Fitting an antibody to super-infection exclusion protein B

A tryptophan on a strand offers its broad aromatic ring to an antibody Fv designed against super-infection exclusion protein B from Gammaproteobacteria. Every structure and binding effect here is computed, not measured.

Target: IKMQNDKVRSVIQNLTEEQSMVLCAALNEGRKYVVTSKQFPYISELIELGVLNKTFSRWNGKHILFPIEDIYWTELVASYDPYNIEIKPRPRSK

Starting antibody: VH: QVQLVQSGAEVKKPGASVKVSCKASGYTFTDATMNWVRQAPGQGLEWIGVIIIALELIWLDQKFKDRVTITVDKSTSTAYMELSSLRSEDTAVYYCARGYYDRPAFDYWGQGTLVTVSS VL: EIVLTQSPATLSLSPGERATLSCRASESLLNDGENFLNWFQQKPGQPPKLLIHAASTLASGVPSRFSGSGSGTDFTLTISSLEPEDFAVYFCQQTFVVPWTFGGGTKVEIK

This is the structural model for those sequences.
């Protein structure tokens, strides 16, 4: 559990600005999924990092919806600043 | 101008595999999707699967899940579909067709590749 | 999986006549005001050609005698006045839910 939490926070801490913007769009609307648009390279990167789930993605004729993994969503919500629309990574605890 | 050029006709025996190529030109290959559709002689159209090329994300009809592999070579703007464990009922014309993930209507098609499976 | 049922299977008409082709979906294809239903024309020995997307939007280069209508589960392709080159097989297709599926086709043949 501690190693998993440290890994999750490390991934979030090292997100690029572009990766963070994709996740902030979802966080700002309280959506536990990312919607595809012009940001294909960042969606692929987030899938590779394990933040987004490809297996349960849904295609609804116009958009593809990628679920955000539970362990990342929990930390992203805790780290999200809705006033500035940014993810402020929390320092490792303990 | 958009063009999709497929590999030539194939004759195969049951149990073999076939790999059909589809070379794209006249557009940005990675902006689009590539679909595979087949049509048995005298029959209707059957969708096989799609790849979102930029992401290399693939969806397949469940009936093909274990037998079809879809790949792309971005450097040559070429899509591939490989069908394994061929049976006589796989005899069909195989088409590649371009779409977009947000407008998946198939606006350009390849010329088709006849795959004949006979004992 | 969404089943598309086309009727009639065969439509026998003369040039100059109006053709009306039906496509019914087993589930609604309407999402956020858009219908994910396409129409294709196919002649022997040729790949399908896109005629209509989004139920009613004419594809580039398609003559205005072709039109699409309908919403939800019931869709219609209309050819206002048949030309000799319009005698072909017509397929509807849904692109709403994977696996994407085609109807069985309507053959429009010369009477």
């Amino acid at each position: 559990i501690k190693m998993q939490n440290d890994k999750v926070r490390s991934v979030i801490q090292n997100l690029t600005e572009e990766q963070s913007m994709v996740l902030c769009a979802a966080l700002n609307e309280g959506r536990k999924y990312v919607v595809t648009s012009k940001q294909f390279p960042y969606i692929s990167e987030l899938i590779e990092l394990g933040v987004l789930n490809k297996t349960f993605s849904r295609w609804n004729g116009k958009h593809i919806l990628f679920p955000i993994e539970d362990i990342y969503w929990t930390e992203l919500v805790a780290s999200y600043d809705p006033y500035n629309i940014e993810i402020k990574p929390r320092p490792r605890s303990k | 101008q958009v063009q999709l050029v497929q590999s030539g006709a194939e004759v195969k025996k049951p149990g073999a595999s076939v790999k059909v190529s589809c070379k794209a030109s006249g557009y940005t290959f990675t902006d689009a999707t590539m679909n595979w559709v087949r049509q048995a002689p005298g029959q209707g159209l059957e969708w096989i699967g799609v790849i979102i090329i930029a992401l290399e994300l693939i969806w397949l009809d469940q009936k093909f899940k274990d037998r079809v592999t879809i790949t792309v070579d971005k450097s040559t703007s070429t899509a591939y579909m490989e069908l394994s464990s061929l049976r006589s009922e796989d005899t069909a014309v195989y088409y590649c067709a371009r779409g977009y993930y947000d407008r998946p209507a198939f606006d350009y098609w390849g010329q088709g590749t006849l795959v004949t499976v006979s004992s | 999986e969404i089943v598309l049922t086309q009727s009639p299977a065969t439509l026998s008409l003369s040039p100059g006549e109006r053709a009306t082709l039906s496509c019914r979906a087993s589930e609604s294809l309407l999402n956020d005001g858009e219908n994910f239903l396409n129409w294709f024309q196919q002649k022997p020995g040729q790949p399908p050609k896109l005629l209509i997307h989004a139920a009613s939007t004419l594809a580039s280069g398609v003559p205005s005698r072709f039109s699409g209508s309908g919403s939800g589960t019931d869709f219609t392709l209309t050819i206002s006045s048949l030309e000799p080159e319009d005698f072909a097989v017509y397929f509807c297709q849904q692109t709403f839910v994977v696996p994407w599926t085609f109807g069985g086709g309507t053959k429009v043949e010369i009477k």

Numbering is sequential along each chain. H: and L: mark the antibody's heavy and light chains, and unprefixed residues are the target's. At the start, that tryptophan, W59, lies against CDR-H2, CDR-H3 and CDR-L3, while both heavy-chain loops also cover F40.

What happens when H:W59F puts a smaller ring in CDR-H2?

Prediction: Binding is predicted to improve, and this candidate becomes the parent for further mutations. The antibody's tryptophan rests only on the target's W59, whereas phenylalanine also reaches S57 and R58. L:F96 gains packing against G61, although the H:Y101 backbone loses its hydrogen bond to W59. The smaller ring seems to fit this strand better.

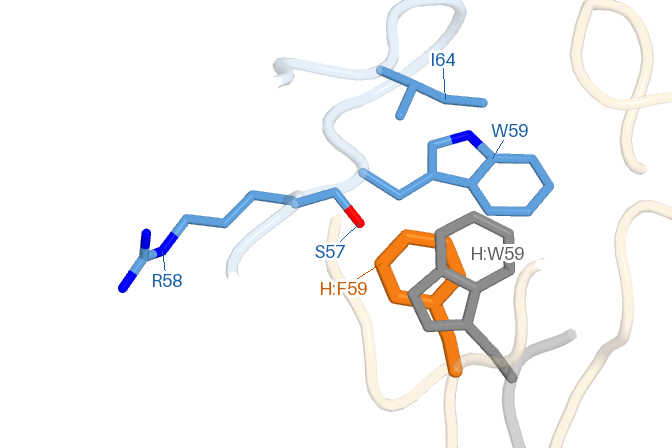
H:W59F beside S57, R58, W59 and I64, with the old side chain gray, the new one orange and target residues blue. In every panel, a dashed line is a polar contact in that particular model; the description keeps to bonds found in a majority of the models.

How does H:D102F, an acid turned aromatic in CDR-H3, fare?

Prediction: It is a far poorer predicted binder. Aspartate only grazes K38 and K62, yet with phenylalanine the complex cannot be modelled reliably. A bulky, uncharged ring may be ill suited to a spot near these lysines.

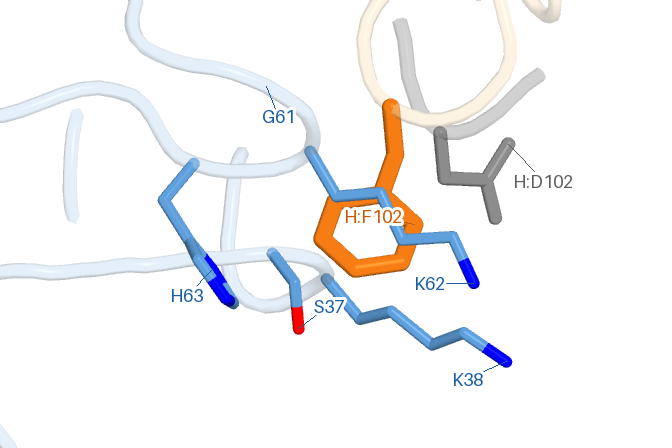
H:D102F laid onto the parent's pose, near S37, K38 and K62.

And next door, where H:Y101I trades a ring for a branched hydrocarbon?

Prediction: The mutation is predicted to boost binding and is kept. Tyrosine hydrogen-bonds to the S37 backbone and leans on F40 and W59. Isoleucine nestles among S37, K38, Q39, W59, H63 and I64. Meanwhile H:I52 and H:L55 leave F40, H:I52 meets Q39, and the backbones of H:D31 and H:A32 hydrogen-bond to Q39. The compact side chain apparently lets the interface resettle around that glutamine.

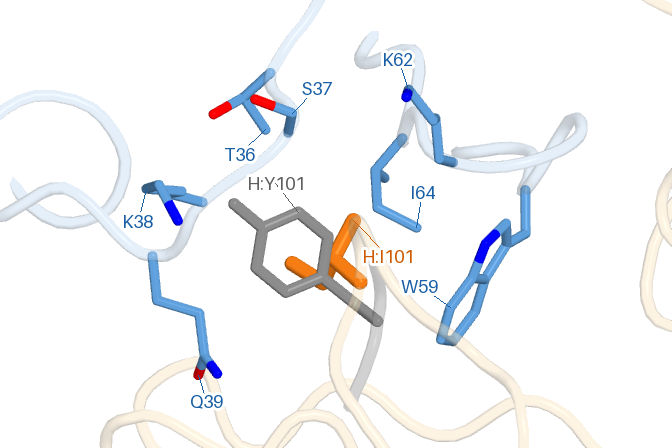
H:Y101I among S37, K38, Q39, W59 and I64.

What comes of removing the CDR-H2 ring with H:F59L?

Prediction: A large predicted loss follows, so phenylalanine stays. In the parent it spans S57, R58, W59 and I64, while leucine holds only W59. A new contact between H:T33 and W59 does not compensate. A flat ring of moderate size probably covers this surface best.

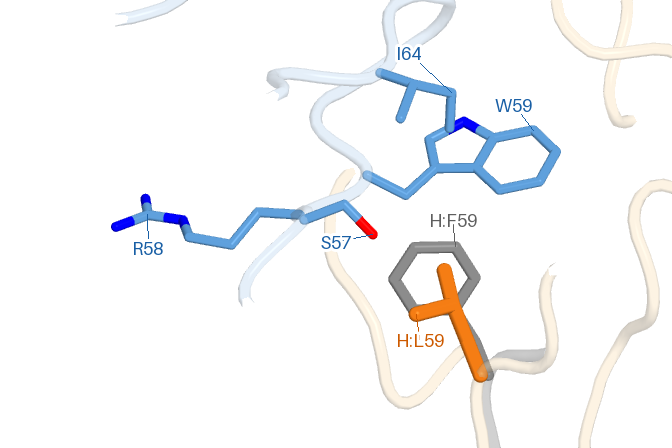
H:F59L against S57, R58, W59 and I64.

What does a small polar residue do in CDR-H3, as in H:D102T?

Prediction: This candidate is predicted to bind much worse. In the current parent, aspartate touches S37 and forms a salt bridge with K38. Threonine touches S37 and K62 but has no charge for the bridge. The backbones of H:D31, H:A32 and H:I53 also lose their hydrogen bonds to Q39, suggesting that the acid steadies neighbouring loops.

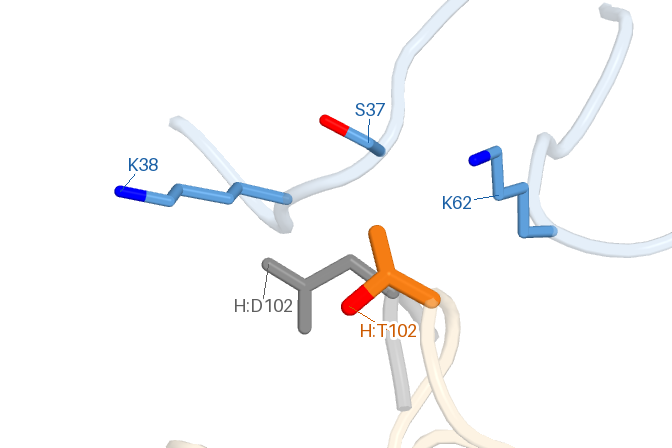
H:D102T with S37, K38 and K62.

How does the target receive an amide in CDR-H2, from H:L57N?

Prediction: Predicted binding is essentially unchanged, and the parent keeps leucine. Asparagine preserves the packing against K54 and F66 and adds a hydrogen bond to S57. That bond may merely repay the cost of taking a polar group out of water.

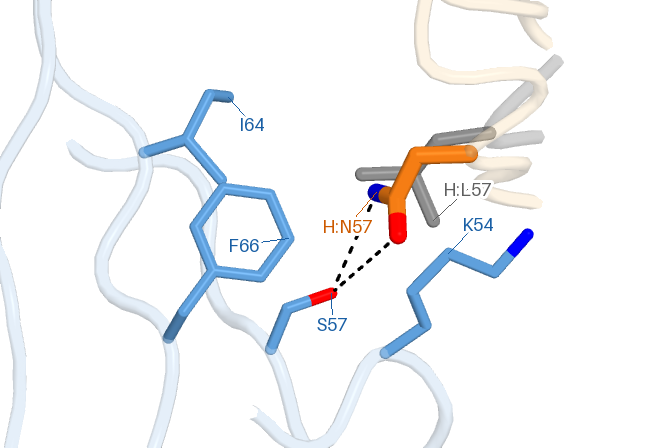
H:L57N near K54, S57, I64 and F66.

What if H:I53R brings a positive charge into the same loop?

Prediction: It is predicted to diminish binding and is dropped. Isoleucine's backbone hydrogen-bonds to Q39, whereas arginine makes no lasting contact. The bond from H:D31 to Q39 and the bridge from H:D102 to K38 disappear too. A side-chain swap can thus cost a backbone contact, perhaps by shifting the loop.

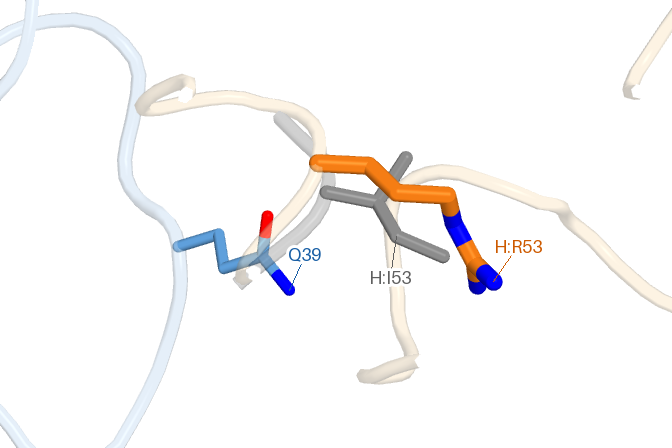
H:I53R beside Q39.

And a negative charge in CDR-H1, through H:A32E?

Prediction: The result is a much poorer predicted binder. Alanine's backbone hydrogen bond to Q39 is lost, and glutamate finds no stable partner. The backbones of H:D31, H:I53 and H:A54 release Q39 as well, though that of H:I101 gains a bond to W59. The longer, charged side chain probably disturbs the loops enclosing Q39.

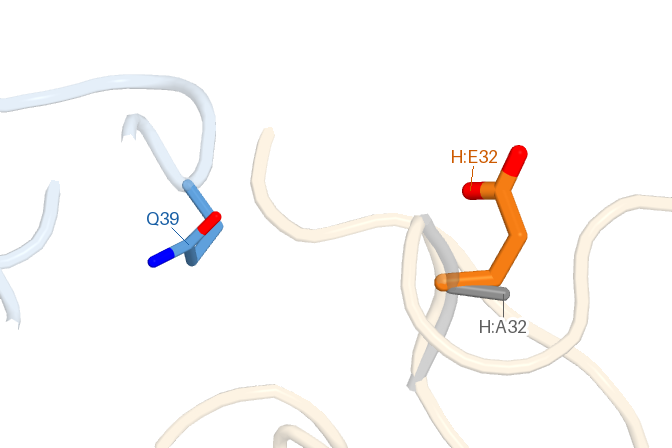
H:A32E beside Q39.

Does moving a side-chain branch matter, as with H:L57I in CDR-H2?

Prediction: Isoleucine is predicted to bind worse, so leucine remains. Both lie against K54 and F66, and the H:T30 backbone even gains a hydrogen bond to Q39, so the contacts do not explain the loss. Branching next to the backbone, which leucine and asparagine lack, may be awkward here.

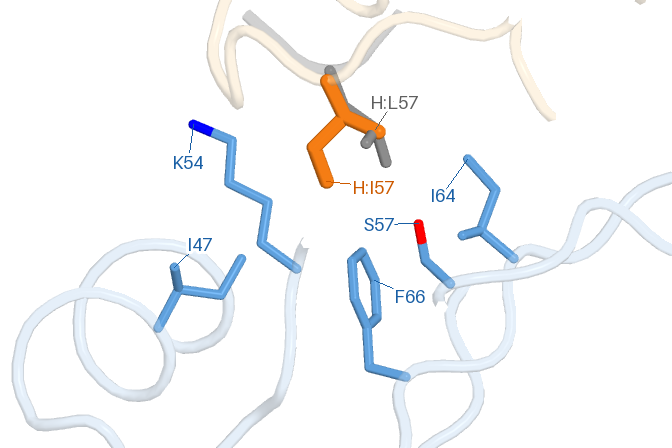
H:L57I among I47, K54, S57, I64 and F66.

What follows when H:D102G removes a CDR-H3 side chain?

Prediction: The predicted loss is large. Glycine has nothing to replace aspartate's side chain against S37 and K38, and no dependable bound arrangement emerges. Lost charge and a floppier loop could both contribute.

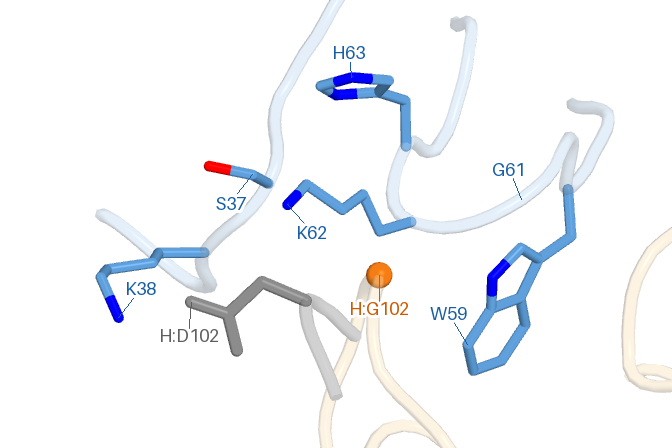
H:D102G laid onto the parent's pose, near S37, K38 and K62.

What about serine there, in H:D102S?

Prediction: Serine is predicted to diminish binding, and aspartate stays. It only brushes S37, G61 and K62, the K38 salt bridge is gone, and H:F59 slips off I64. The setback is milder than with threonine or glycine, but a hydroxyl appears to be no substitute for the charge.

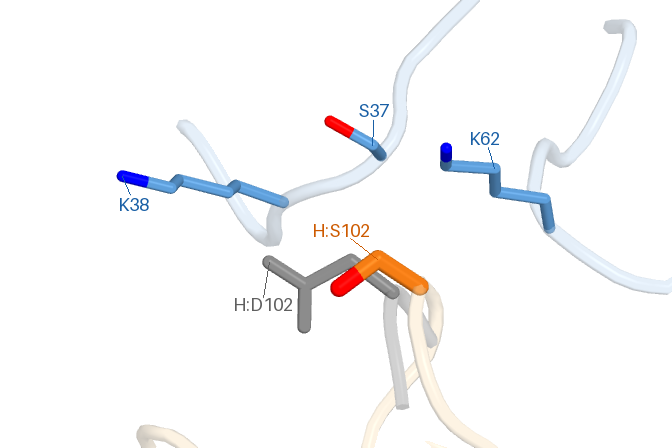
H:D102S with S37, K38 and K62.

What is the effect of trimming CDR-H2 with H:I52A?

Prediction: This is a better predicted binder and the new parent. Isoleucine presses on Q39, W59 and I64, while alanine hardly reaches Q39, and H:F59 loses touch with I64. However, H:D102 gains a backbone-to-backbone hydrogen bond with S37. Less bulk may let CDR-H3 seat more snugly, outweighing the lost packing.

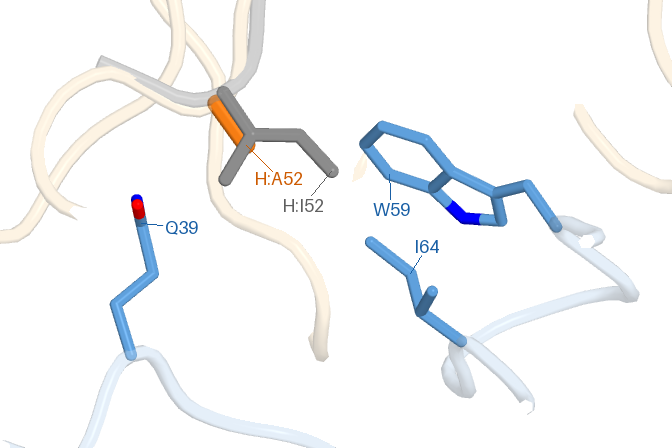
H:I52A near Q39, W59 and I64.

How does a polar replacement in CDR-L3, L:F96Q, compare?

Prediction: Predicted binding holds level, and the mutation is not carried forward. Glutamine keeps the backbone-to-backbone hydrogen bond with G61 but loses the ring's packing there. Elsewhere, L:N31 hydrogen-bonds to N60 and L:V98 meets W59, which may balance the loss.

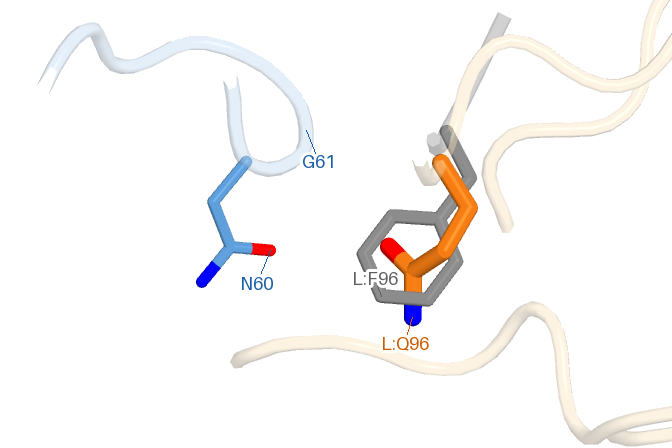
L:F96Q beside N60 and G61.

What does lengthening a CDR-H1 side chain with H:T30Q do?

Prediction: There is no clear predicted gain or loss, so the parent stands. Threonine and glutamine both merely skim Q39, which suggests a peripheral position.

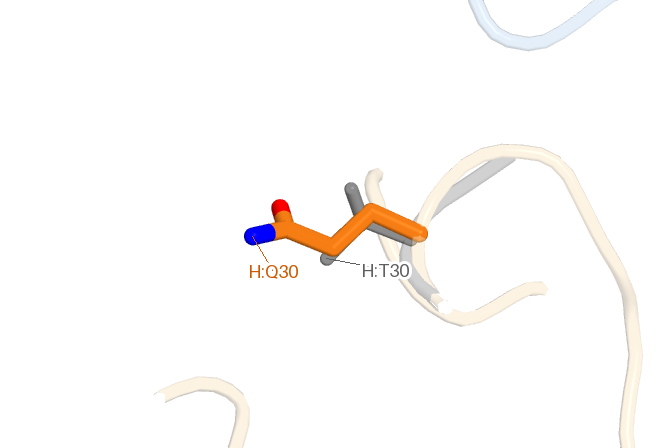
H:T30Q, with no target residue close enough to draw.

And if H:I101G puts glycine in CDR-H3?

Prediction: The candidate is predicted to bind far worse and is set aside. Without isoleucine's packing against S37, K38, Q39, W59, H63 and I64, the antibody cannot be placed with any certainty. Glycine likely leaves a cavity and loosens the loop.

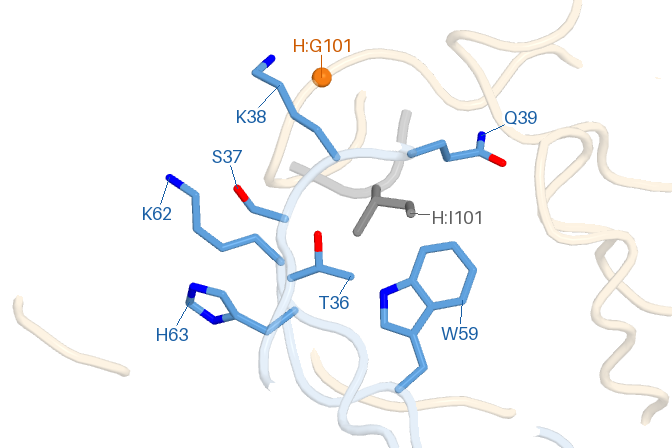
H:I101G laid onto the parent's pose, among S37, K38, Q39, W59 and H63.

The best design overall carries H:W59F, H:Y101I and H:I52A. It is a far better predicted binder than the starting antibody, and its interface is modelled with confidence.

Final antibody: VH: QVQLVQSGAEVKKPGASVKVSCKASGYTFTDATMNWVRQAPGQGLEWIGVIAIALELIFLDQKFKDRVTITVDKSTSTAYMELSSLRSEDTAVYYCARGYIDRPAFDYWGQGTLVTVSS VL: EIVLTQSPATLSLSPGERATLSCRASESLLNDGENFLNWFQQKPGQPPKLLIHAASTLASGVPSRFSGSGSGTDFTLTISSLEPEDFAVYFCQQTFVVPWTFGGGTKVEIK

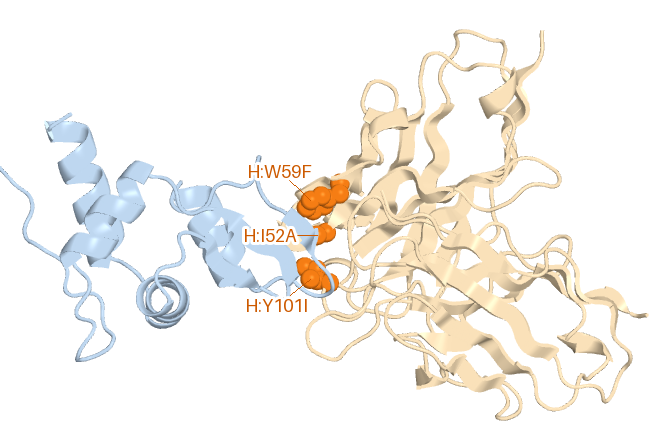
The whole final complex, with the target pale blue, the antibody pale orange and side chains that differ from the start as orange spheres.

What, then, does this target want from a binder?

The predictions favor well-fitted hydrophobic side chains around W59: phenylalanine at H:59 and isoleucine at H:101, supported by H:T33, H:V50 and L:W100. They favor aspartate at H:102 to pair with K38, while L:E34 forms a salt bridge with K62. Q39 is held by backbone hydrogen bonds from CDR-H1 and CDR-H2, where alanine at H:32 and H:52 and isoleucine at H:53 are the preferred residues among those tried. Against K54 and F66, H:57 accepts leucine or asparagine, and glutamine is tolerated at H:30 and L:96.

The predictions argue against removing the acid at H:102, glycine at H:101, leucine at H:59, isoleucine at H:57, and long charged side chains at H:32 or H:53. Fit seems to matter more than bulk: every retained mutation makes a side chain smaller, yet shrinking H:59 or H:101 further brings a large predicted loss.